Substitutions in a minibinder for Naegleria prefoldin subunit 6

The starting design is a 68-residue minibinder that sits against a strand and the neighbouring helices of its target, prefoldin subunit 6 from Naegleria. All structures and binding outcomes here are computed predictions, not laboratory measurements.

Target sequence: MDPKLLNAIQQINAQQEEVNKISAEIQTQLAKQQSLQAQKNENENVKLEFDIVDESSGVEVYKLIGPVLVKQDFSEAKSNVDKRLEFIKKEVENTDKKIEELLQKKQTLEKSMVDISNWVQQRVAQIQQLQKK

Starting design: SDEILERIARAVRAALERGQRSRTLVVEPSPDGNTYLAVRFFLDDDGILFVFVYGDDPEDIERLLAVQ

Predicted starting complex, target first:
């Protein structure tokens, strides 16, 4: 077998393995993104409720701990939701950046694989023409 | 009172078992049927459950249910 043809085929196989690994990681990051977005939406709803309710209104806030409702300090509970939202927003941003990095890496490998595949097809056709003599 | 909180906790847990992650509920603190508390709860994916307990003002109850 032509040594350059063998090397090209081996390179395509190696790049396909890397694409498969990247694709699996993208799926992991997409699942994380969905979970983080759900967490963000739910915490935003809690924050909106805290923003609508005036602390002087007499509305009481509880957390359910096991079977028991435990009364919470209103301003402390509101502050903790704000801090938690800030953390979740940062995690969403980090996950989005990771997905974009992985997509770019995948696209670069796929372009290389197409280019090498085209060269392989042309080389096979050359060899077949030379063998007709 | 502890009995009212126990009724609220049961109503919230029942809604969670039905898959509701946030809801306005009307809880009847006594069996006379004319007194109600509006309760809004929110569950997040970290398992933190916030329960807002409003008073028994019928206009507030109607308003909270209409928003839902």
């Amino acid at each position: 077998m032509d040594p350059k043809l063998l090397n090209a085929i081996q390179q395509i196989n190696a790049q396909q393995e890397e694409v498969n690994k990247i694709s699996a990681e993208i799926q992991t990051q997409l699942a994380k993104q969905q979970s983080l977005q759900a967490q963000k939406n739910e915490n935003e709803n809690v924050k909106l409720e805290f923003d609508i309710v005036d602390e002087s209104s007499g509305v009481e806030v509880y957390k359910l701990i096991g079977p028991v409702l435990v009364k919470q300090d209103f301003s402390e509970a509101k502050s903790n939701v704000d801090k938690r939202l800030e953390f979740i927003k940062k995690e969403v941003e980090n996950t989005d950046k990771k997905i974009e990095e992985l997509l770019q890496k995948k696209q670069t490998l796929e372009k290389s694989m197409v280019d090498i595949s085209n060269w392989v097809q042309q080389r096979v056709a050359q060899i077949q023409q030379l063998q007709k003599k | 009172s502890d009995e009212i909180l126990e009724r609220i906790a049961r109503a919230v847990r029942a809604a969670l078992e039905r898959g509701q992650r946030s809801r306005t509920l009307v809880v009847e603190p006594s069996p006379d049927g004319n007194t109600y508390l509006a309760v809004r709860f929110f569950l997040d994916d970290d398992g933190i459950l916030f329960v807002f307990v409003y008073g028994d003002d019928p206009e507030d109850i109607e308003r909270l249910l209409a928003v839902q």

The binder's third strand pairs with a target strand, with backbone hydrogen bonds from binder L49, V51 and V53 to target L64, Y62 and E60. Between these, binder F50 and F52 reach a largely hydrophobic patch around the target's own F50. The binder's first helix covers target Y62 and L69, while its second strand and the following loop meet the target helices.

Each round makes substitutions in the binder and is judged against the baseline, the best design so far.

1. Problem: Compared with the baseline, does the I48Y and F52H version have improved predicted binding? Solution: No, predicted binding declines sharply. In the baseline's third strand, I48 rests on target K63, and F52 on target E49, F50, V59 and V61. The variant cannot be placed reliably. Histidine may be too polar for that patch, though either substitution could be responsible.

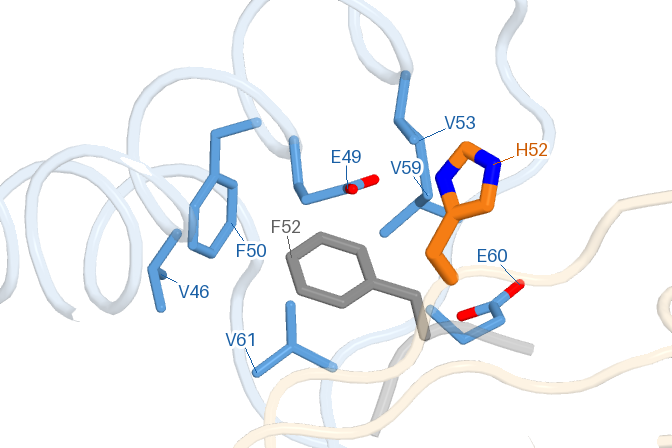
Binder F52H near target E49, F50, V59 and V61, with the old side chain gray, the new one orange and target residues blue. Here and below, any dashes link polar atoms that lie close in one sampled model; the discussion ignores those that don't recur across predictions.

2. Problem: Does the D44V and V53L variant gain or lose predicted affinity? Solution: It loses a great deal of predicted affinity. Binder D44, in the second strand, has a salt bridge to target R84, and binder V53 lies against target Y62. No dependable arrangement emerges for the variant, so contacts cannot show which change matters.

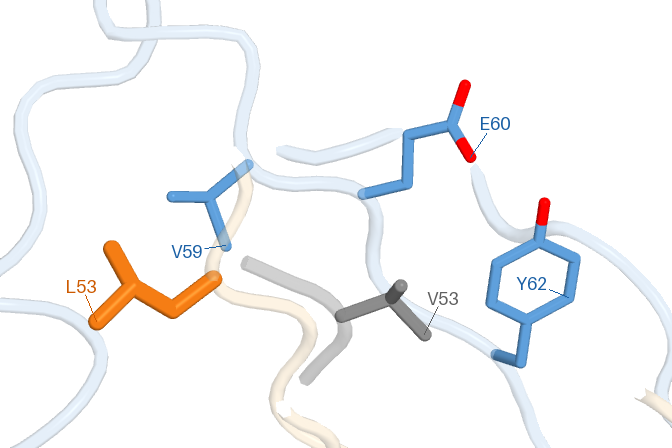
Binder V53L, laid onto the earlier design's pose, beside target V59, E60 and Y62.

3. Problem: Is D44Y with F52N predicted to help or hurt? Solution: It hurts predicted binding badly, leaving the binder's position uncertain. Small, polar asparagine probably cannot replace the phenyl ring against target F50 and V61. Tyrosine also puts bulk in place of the acid facing target R84, and the two effects cannot be separated.

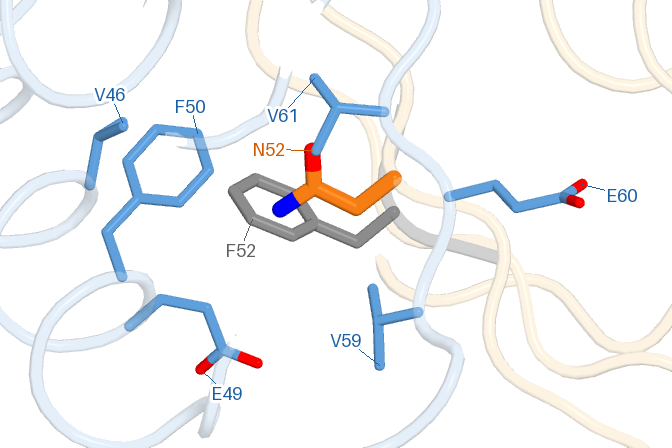
Binder F52N among target V46, E49, F50, V59 and V61.

4. Problem: Do D45E and D46H improve predicted binding over the baseline? Solution: No, predicted binding is on a par, and the baseline stays. In the binder's loop, the longer E45 adds a hydrogen bond to target N43 and a salt bridge to target R84, but remains near the like charge of target E42. Binder H46 replaces its predecessor's salt bridge to R84 with a hydrogen bond and packing, and the binder's F50 loses the target's F50. Gains and losses may cancel.

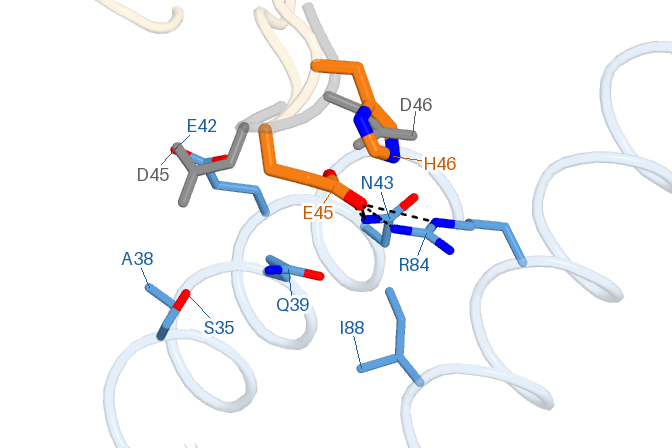
Binder D45E and D46H with target Q39, E42, N43 and R84.

5. Problem: Is the L49I and F52R variant expected to gain or lose affinity? Solution: It is expected to lose heavily, and no trustworthy complex is obtained. Isoleucine keeps the binder position facing target L64 hydrophobic. Arginine is the more drastic change, bringing a flexible, charged chain to where a ring meets target F50 and V61, so it is the likelier cause.

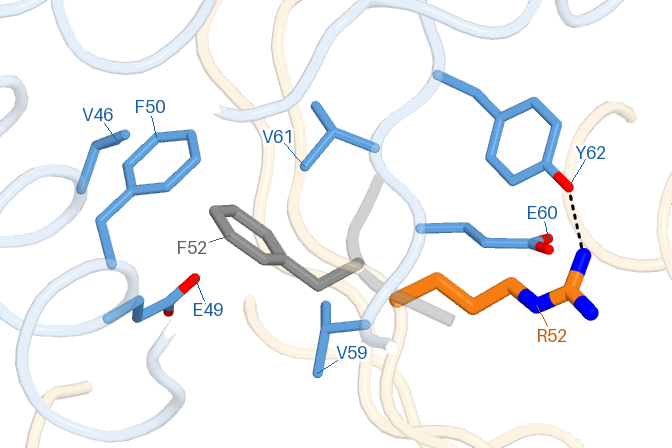
Binder F52R near target E49, F50, V59 and V61.

6. Problem: Do D46E and P58Q help or hurt modelled binding? Solution: They help modelled binding, and both enter the baseline. Binder loop residue 46 goes from a salt bridge with target R84 to packing against it, which glutamate's extra methylene may allow. Binder position 58, in the second helix, has no consistent target contact before or after. These contacts do not clearly explain the gain.

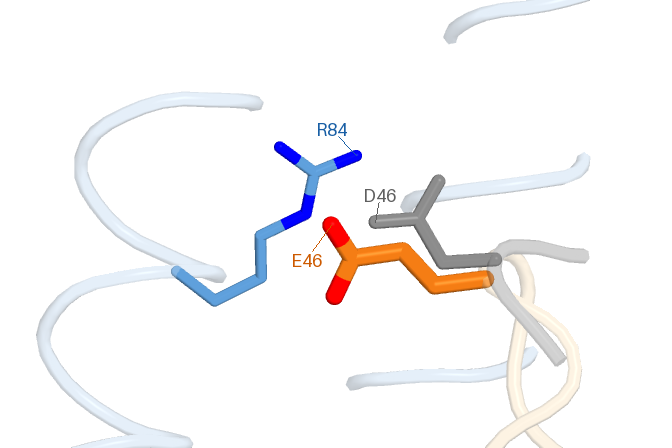
Binder D46E beside target R84.

7. Problem: Is binding predicted to improve with F42W and L49I? Solution: No, it is predicted to decline. On the binder's second strand, F42 covers target N45, V46 and E49, whereas W42 shifts to target E42, N43 and V46. Binder R40 stops packing against target E49, although binder Y54 starts to. Binder I49 keeps leucine's contacts with target L64, which binder V12 now also reaches. The larger indole may fit the target helix less well.

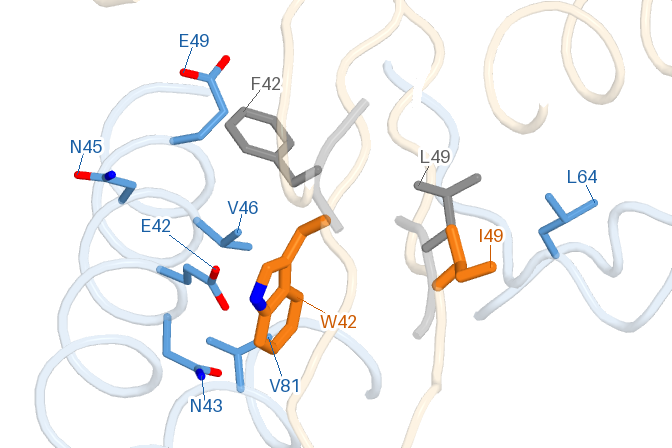
Binder F42W and L49I with target E42, N43, N45, V46, E49 and L64.

8. Problem: Does computed affinity rise or fall with L5F and A9D? Solution: Computed affinity falls. In the baseline's first helix, both L5 and A9 touch target L69. Binder F5 keeps only target Y62, and binder D9 merely grazes target L64 and P67. Uncovering L69 and bringing a charge to a nonpolar surface are both plausible costs.

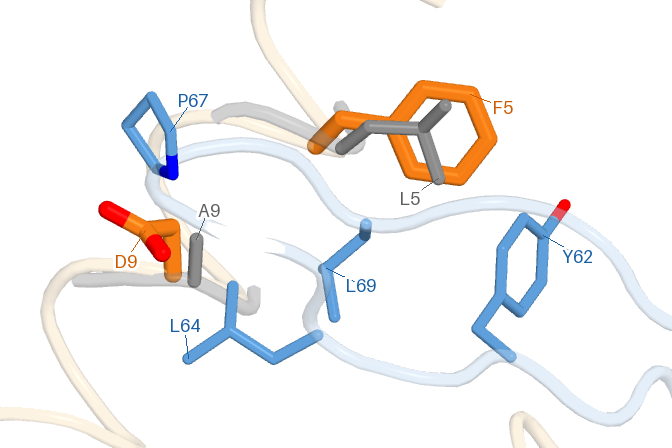
Binder L5F and A9D facing target Y62, L64, P67 and L69.

9. Problem: Is L49W with V51E predicted to help or hurt? Solution: It hurts predicted binding severely. Binder L49 and V51 pair with the target strand and lay their side chains on target L64, Y62 and L69. The variant finds no convincing placement, perhaps because this snug hydrophobic stretch cannot take a bulky ring, a charge, or both.

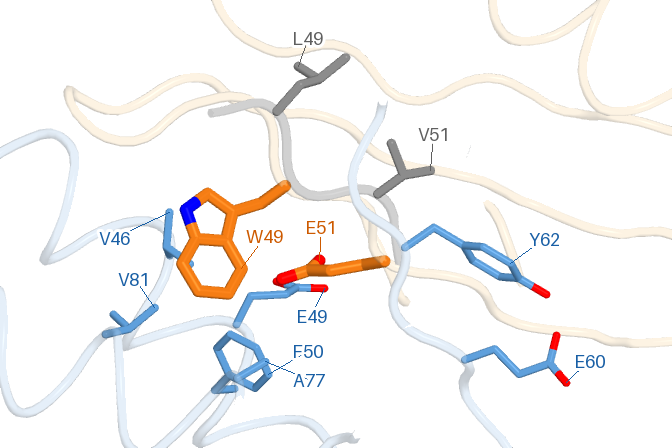
Binder L49W and V51E, laid onto the earlier design's pose, with target V46, F50, E60 and Y62.

10. Problem: Does the D45N and F52I version improve on the baseline's modelled binding? Solution: No, modelled binding declines steeply, and the docking is unreliable. Asparagine removes the charge that binder D45 now offers target R84. Isoleucine keeps binder position 52 hydrophobic, which hints that the patch at target F50 and V61 also needs a flat ring, though neither change is isolated.

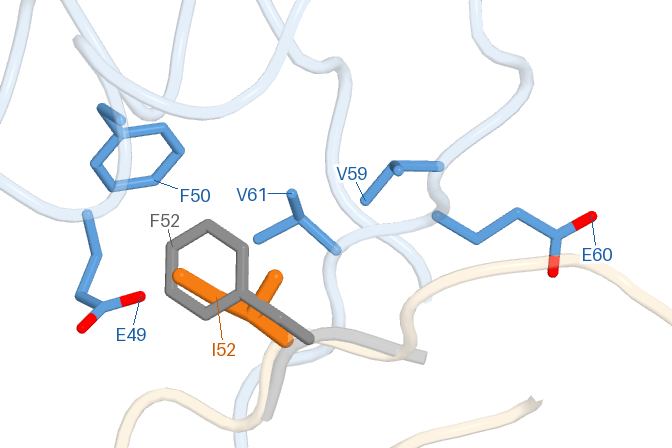
Binder F52I against target E49, F50, V59 and V61.

11. Problem: Does the F50W and G55P variant gain or lose predicted affinity? Solution: It gains predicted affinity and becomes the baseline. Binder W50 keeps phenylalanine's contacts with target V46, F50, K63 and V81 and extends to V61 and A77. Just past the third strand, binder P55 meets target G58 and V59, where glycine has no lasting contact. Binder V12 also reaches target L64. Fuller packing between the target's strand and helices and a stiffer binder loop may each contribute.

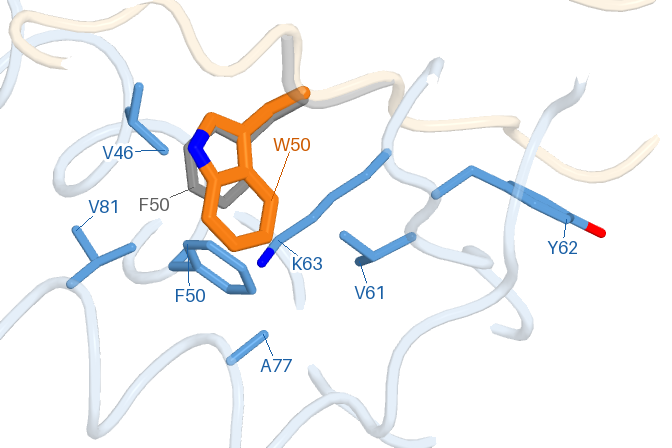
Binder F50W among target V46, F50, V61, K63, A77 and V81.

12. Problem: Do L49M and F52Y help or hurt computed binding? Solution: They hurt computed binding greatly. Binder M49 preserves the contacts with target L64, but binder Y52 holds only target F50 and V61, giving up E49 and V59. Binder V12, F42 and W50 lose target L64, N45 and V46, respectively. The added hydroxyl may lack room and unsettle its neighbours, though methionine could share the blame.

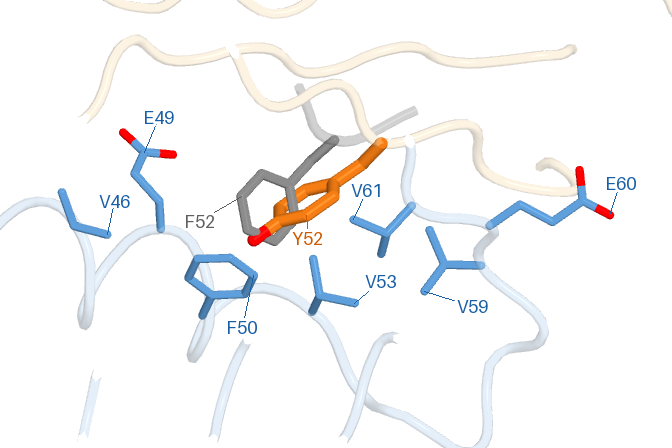
Binder F52Y with target V46, E49, F50, V59 and V61.

13. Problem: Do L5M and R13H give improved predicted binding? Solution: No, predicted binding is about level, and neither is kept. In the binder's first helix, M5 covers target Y62 and L69 as leucine does. Binder H13 retains arginine's hydrogen bond to the backbone of target G66 while trading target P67 for L64, and binder A9 moves from target L69 to L64. The helix seems to exchange contacts of similar worth.

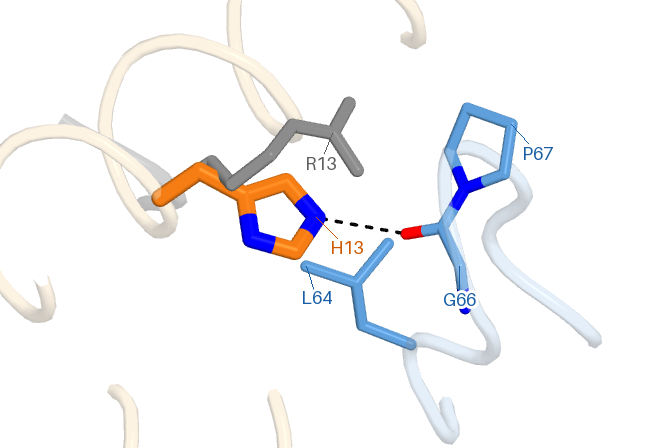
Binder R13H beside target L64, G66 and P67.

14. Problem: Is affinity expected to rise or fall with D44V and L49I? Solution: It is expected to rise, and both join the baseline. Binder D44 by now only brushes target E42 and V46, whereas V44 packs against E42. Binder I49 keeps the backbone bond and packing with target L64, and binder V51 gains target Y62. Binder D45 gains a backbone hydrogen bond to target E42 while nearing its like charge, and binder D45, E46 and I48 lose packing with target Q39, R84 and K63, respectively. Both new residues are beta-branched, which may steady their strands. Their success together points to V53L, F52R and F42W in rounds 2, 5 and 7, although those baselines differ.

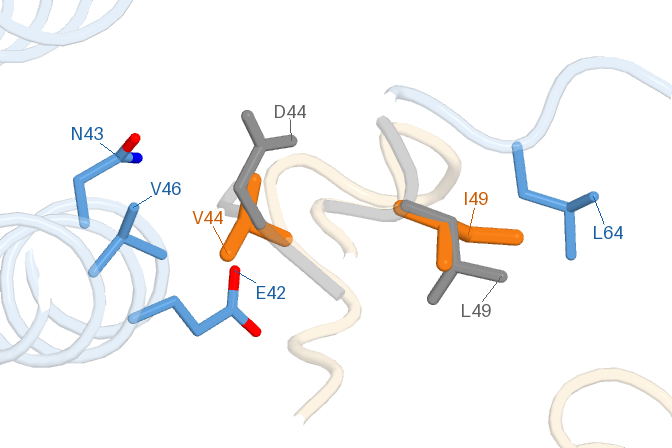
Binder L49I and D44V with target E42, N43, V46 and L64.

15. Problem: Is I49W with V51Y predicted to help or hurt? Solution: It hurts predicted binding by a wide margin. Binder W49 still touches target L64 but loses their backbone hydrogen bond. Binder Y51 keeps its backbone bond to target Y62 but packs only against target L69. Binder A9 loses L69, and binder V12 and R13 lose L64, suggesting that large rings wedge the first helix away.

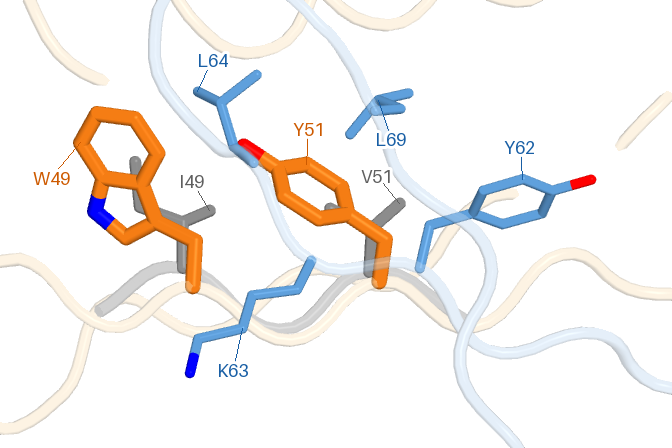
Binder V51Y and I49W along target Y62, K63, L64 and L69.

16. Problem: Does the R13E and I49V version show improved modelled binding? Solution: No, modelled binding is much the same, so the baseline stands. Binder E13 gives up the hydrogen bond to target G66 and only skims that loop, while binder V12 loses target L64. Binder V49 maintains both strand pairing and packing with L64. The lost helix contacts appear dispensable.

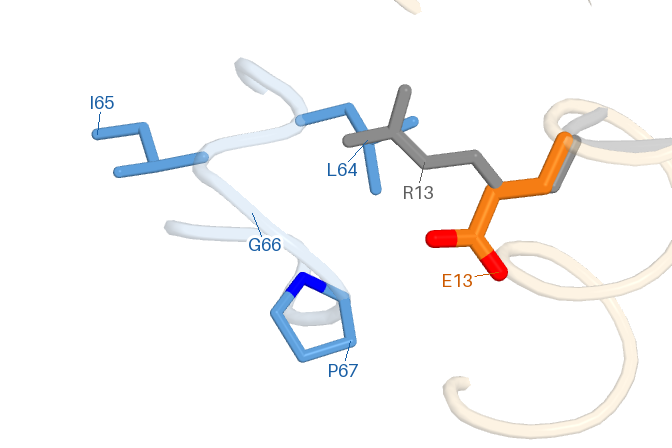
Binder R13E near target L64, I65, G66 and P67.

17. Problem: Does the I8V and F42L variant gain or lose predicted affinity? Solution: Neither; predicted affinity is roughly conserved, and the baseline is unchanged. Binder V8 still reaches target L69. Binder L42 keeps target N45 and V46 but not E49, and binder R13 shifts its packing from target G66 to P67. Smaller hydrophobic side chains seem adequate at both positions.

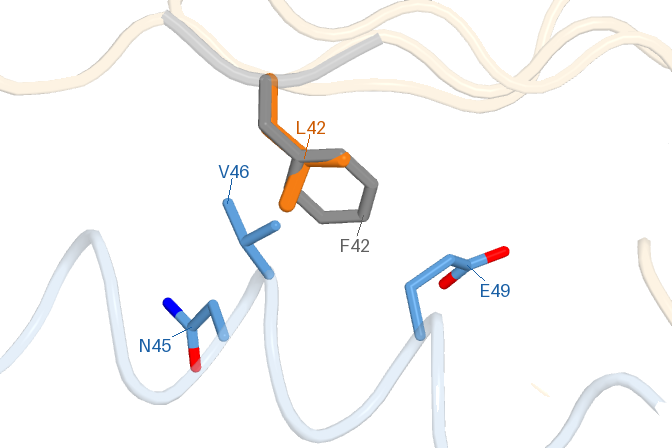
Binder F42L against target N45, V46 and E49.

The best design overall comes from round 14 and carries D44V, D46E, L49I, F50W, G55P and P58Q. It is predicted to bind far better than the starting design, with a confidently modelled interface.

Final design: SDEILERIARAVRAALERGQRSRTLVVEPSPDGNTYLAVRFFLVDEGIIWVFVYPDDQEDIERLLAVQ

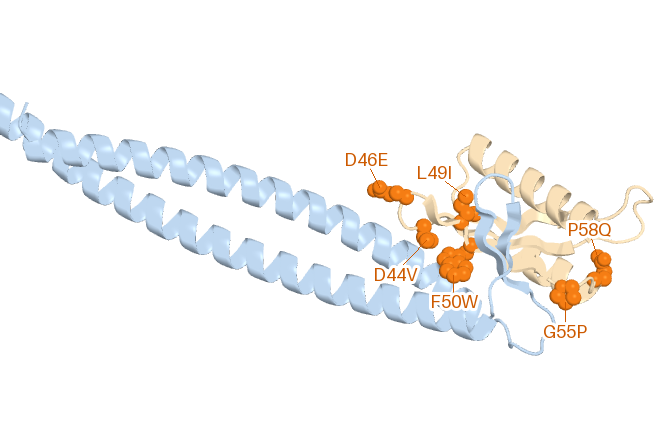
The whole final complex, with the target pale blue, the binder pale orange and side chains that differ from the start as orange spheres.

The predictions favor a binder that pairs its third strand with target E60, Y62 and L64, using compact hydrophobic residues: isoleucine or valine at binder position 49, and valine at 51 and 53. Between these, they favor tryptophan at 50 and phenylalanine at 52, filling the patch around target F50 and V61. Every variant replacing binder F52 fares far worse, even with tyrosine, although each also carries a second substitution.

Around this core, the predictions favor nonpolar residues at binder positions 5, 8 and 9 over target Y62 and L69, and phenylalanine or leucine at binder position 42. Binder V44 and P55 each belong to a favorable pair, while binder positions 13, 45 and 46 accept some polar alternatives. The changes to avoid in the binder, as far as paired substitutions can show, are replacing F52, putting large rings at 49 or 51, placing acids at 9 or 51, and enlarging the side chains at 42 or 53.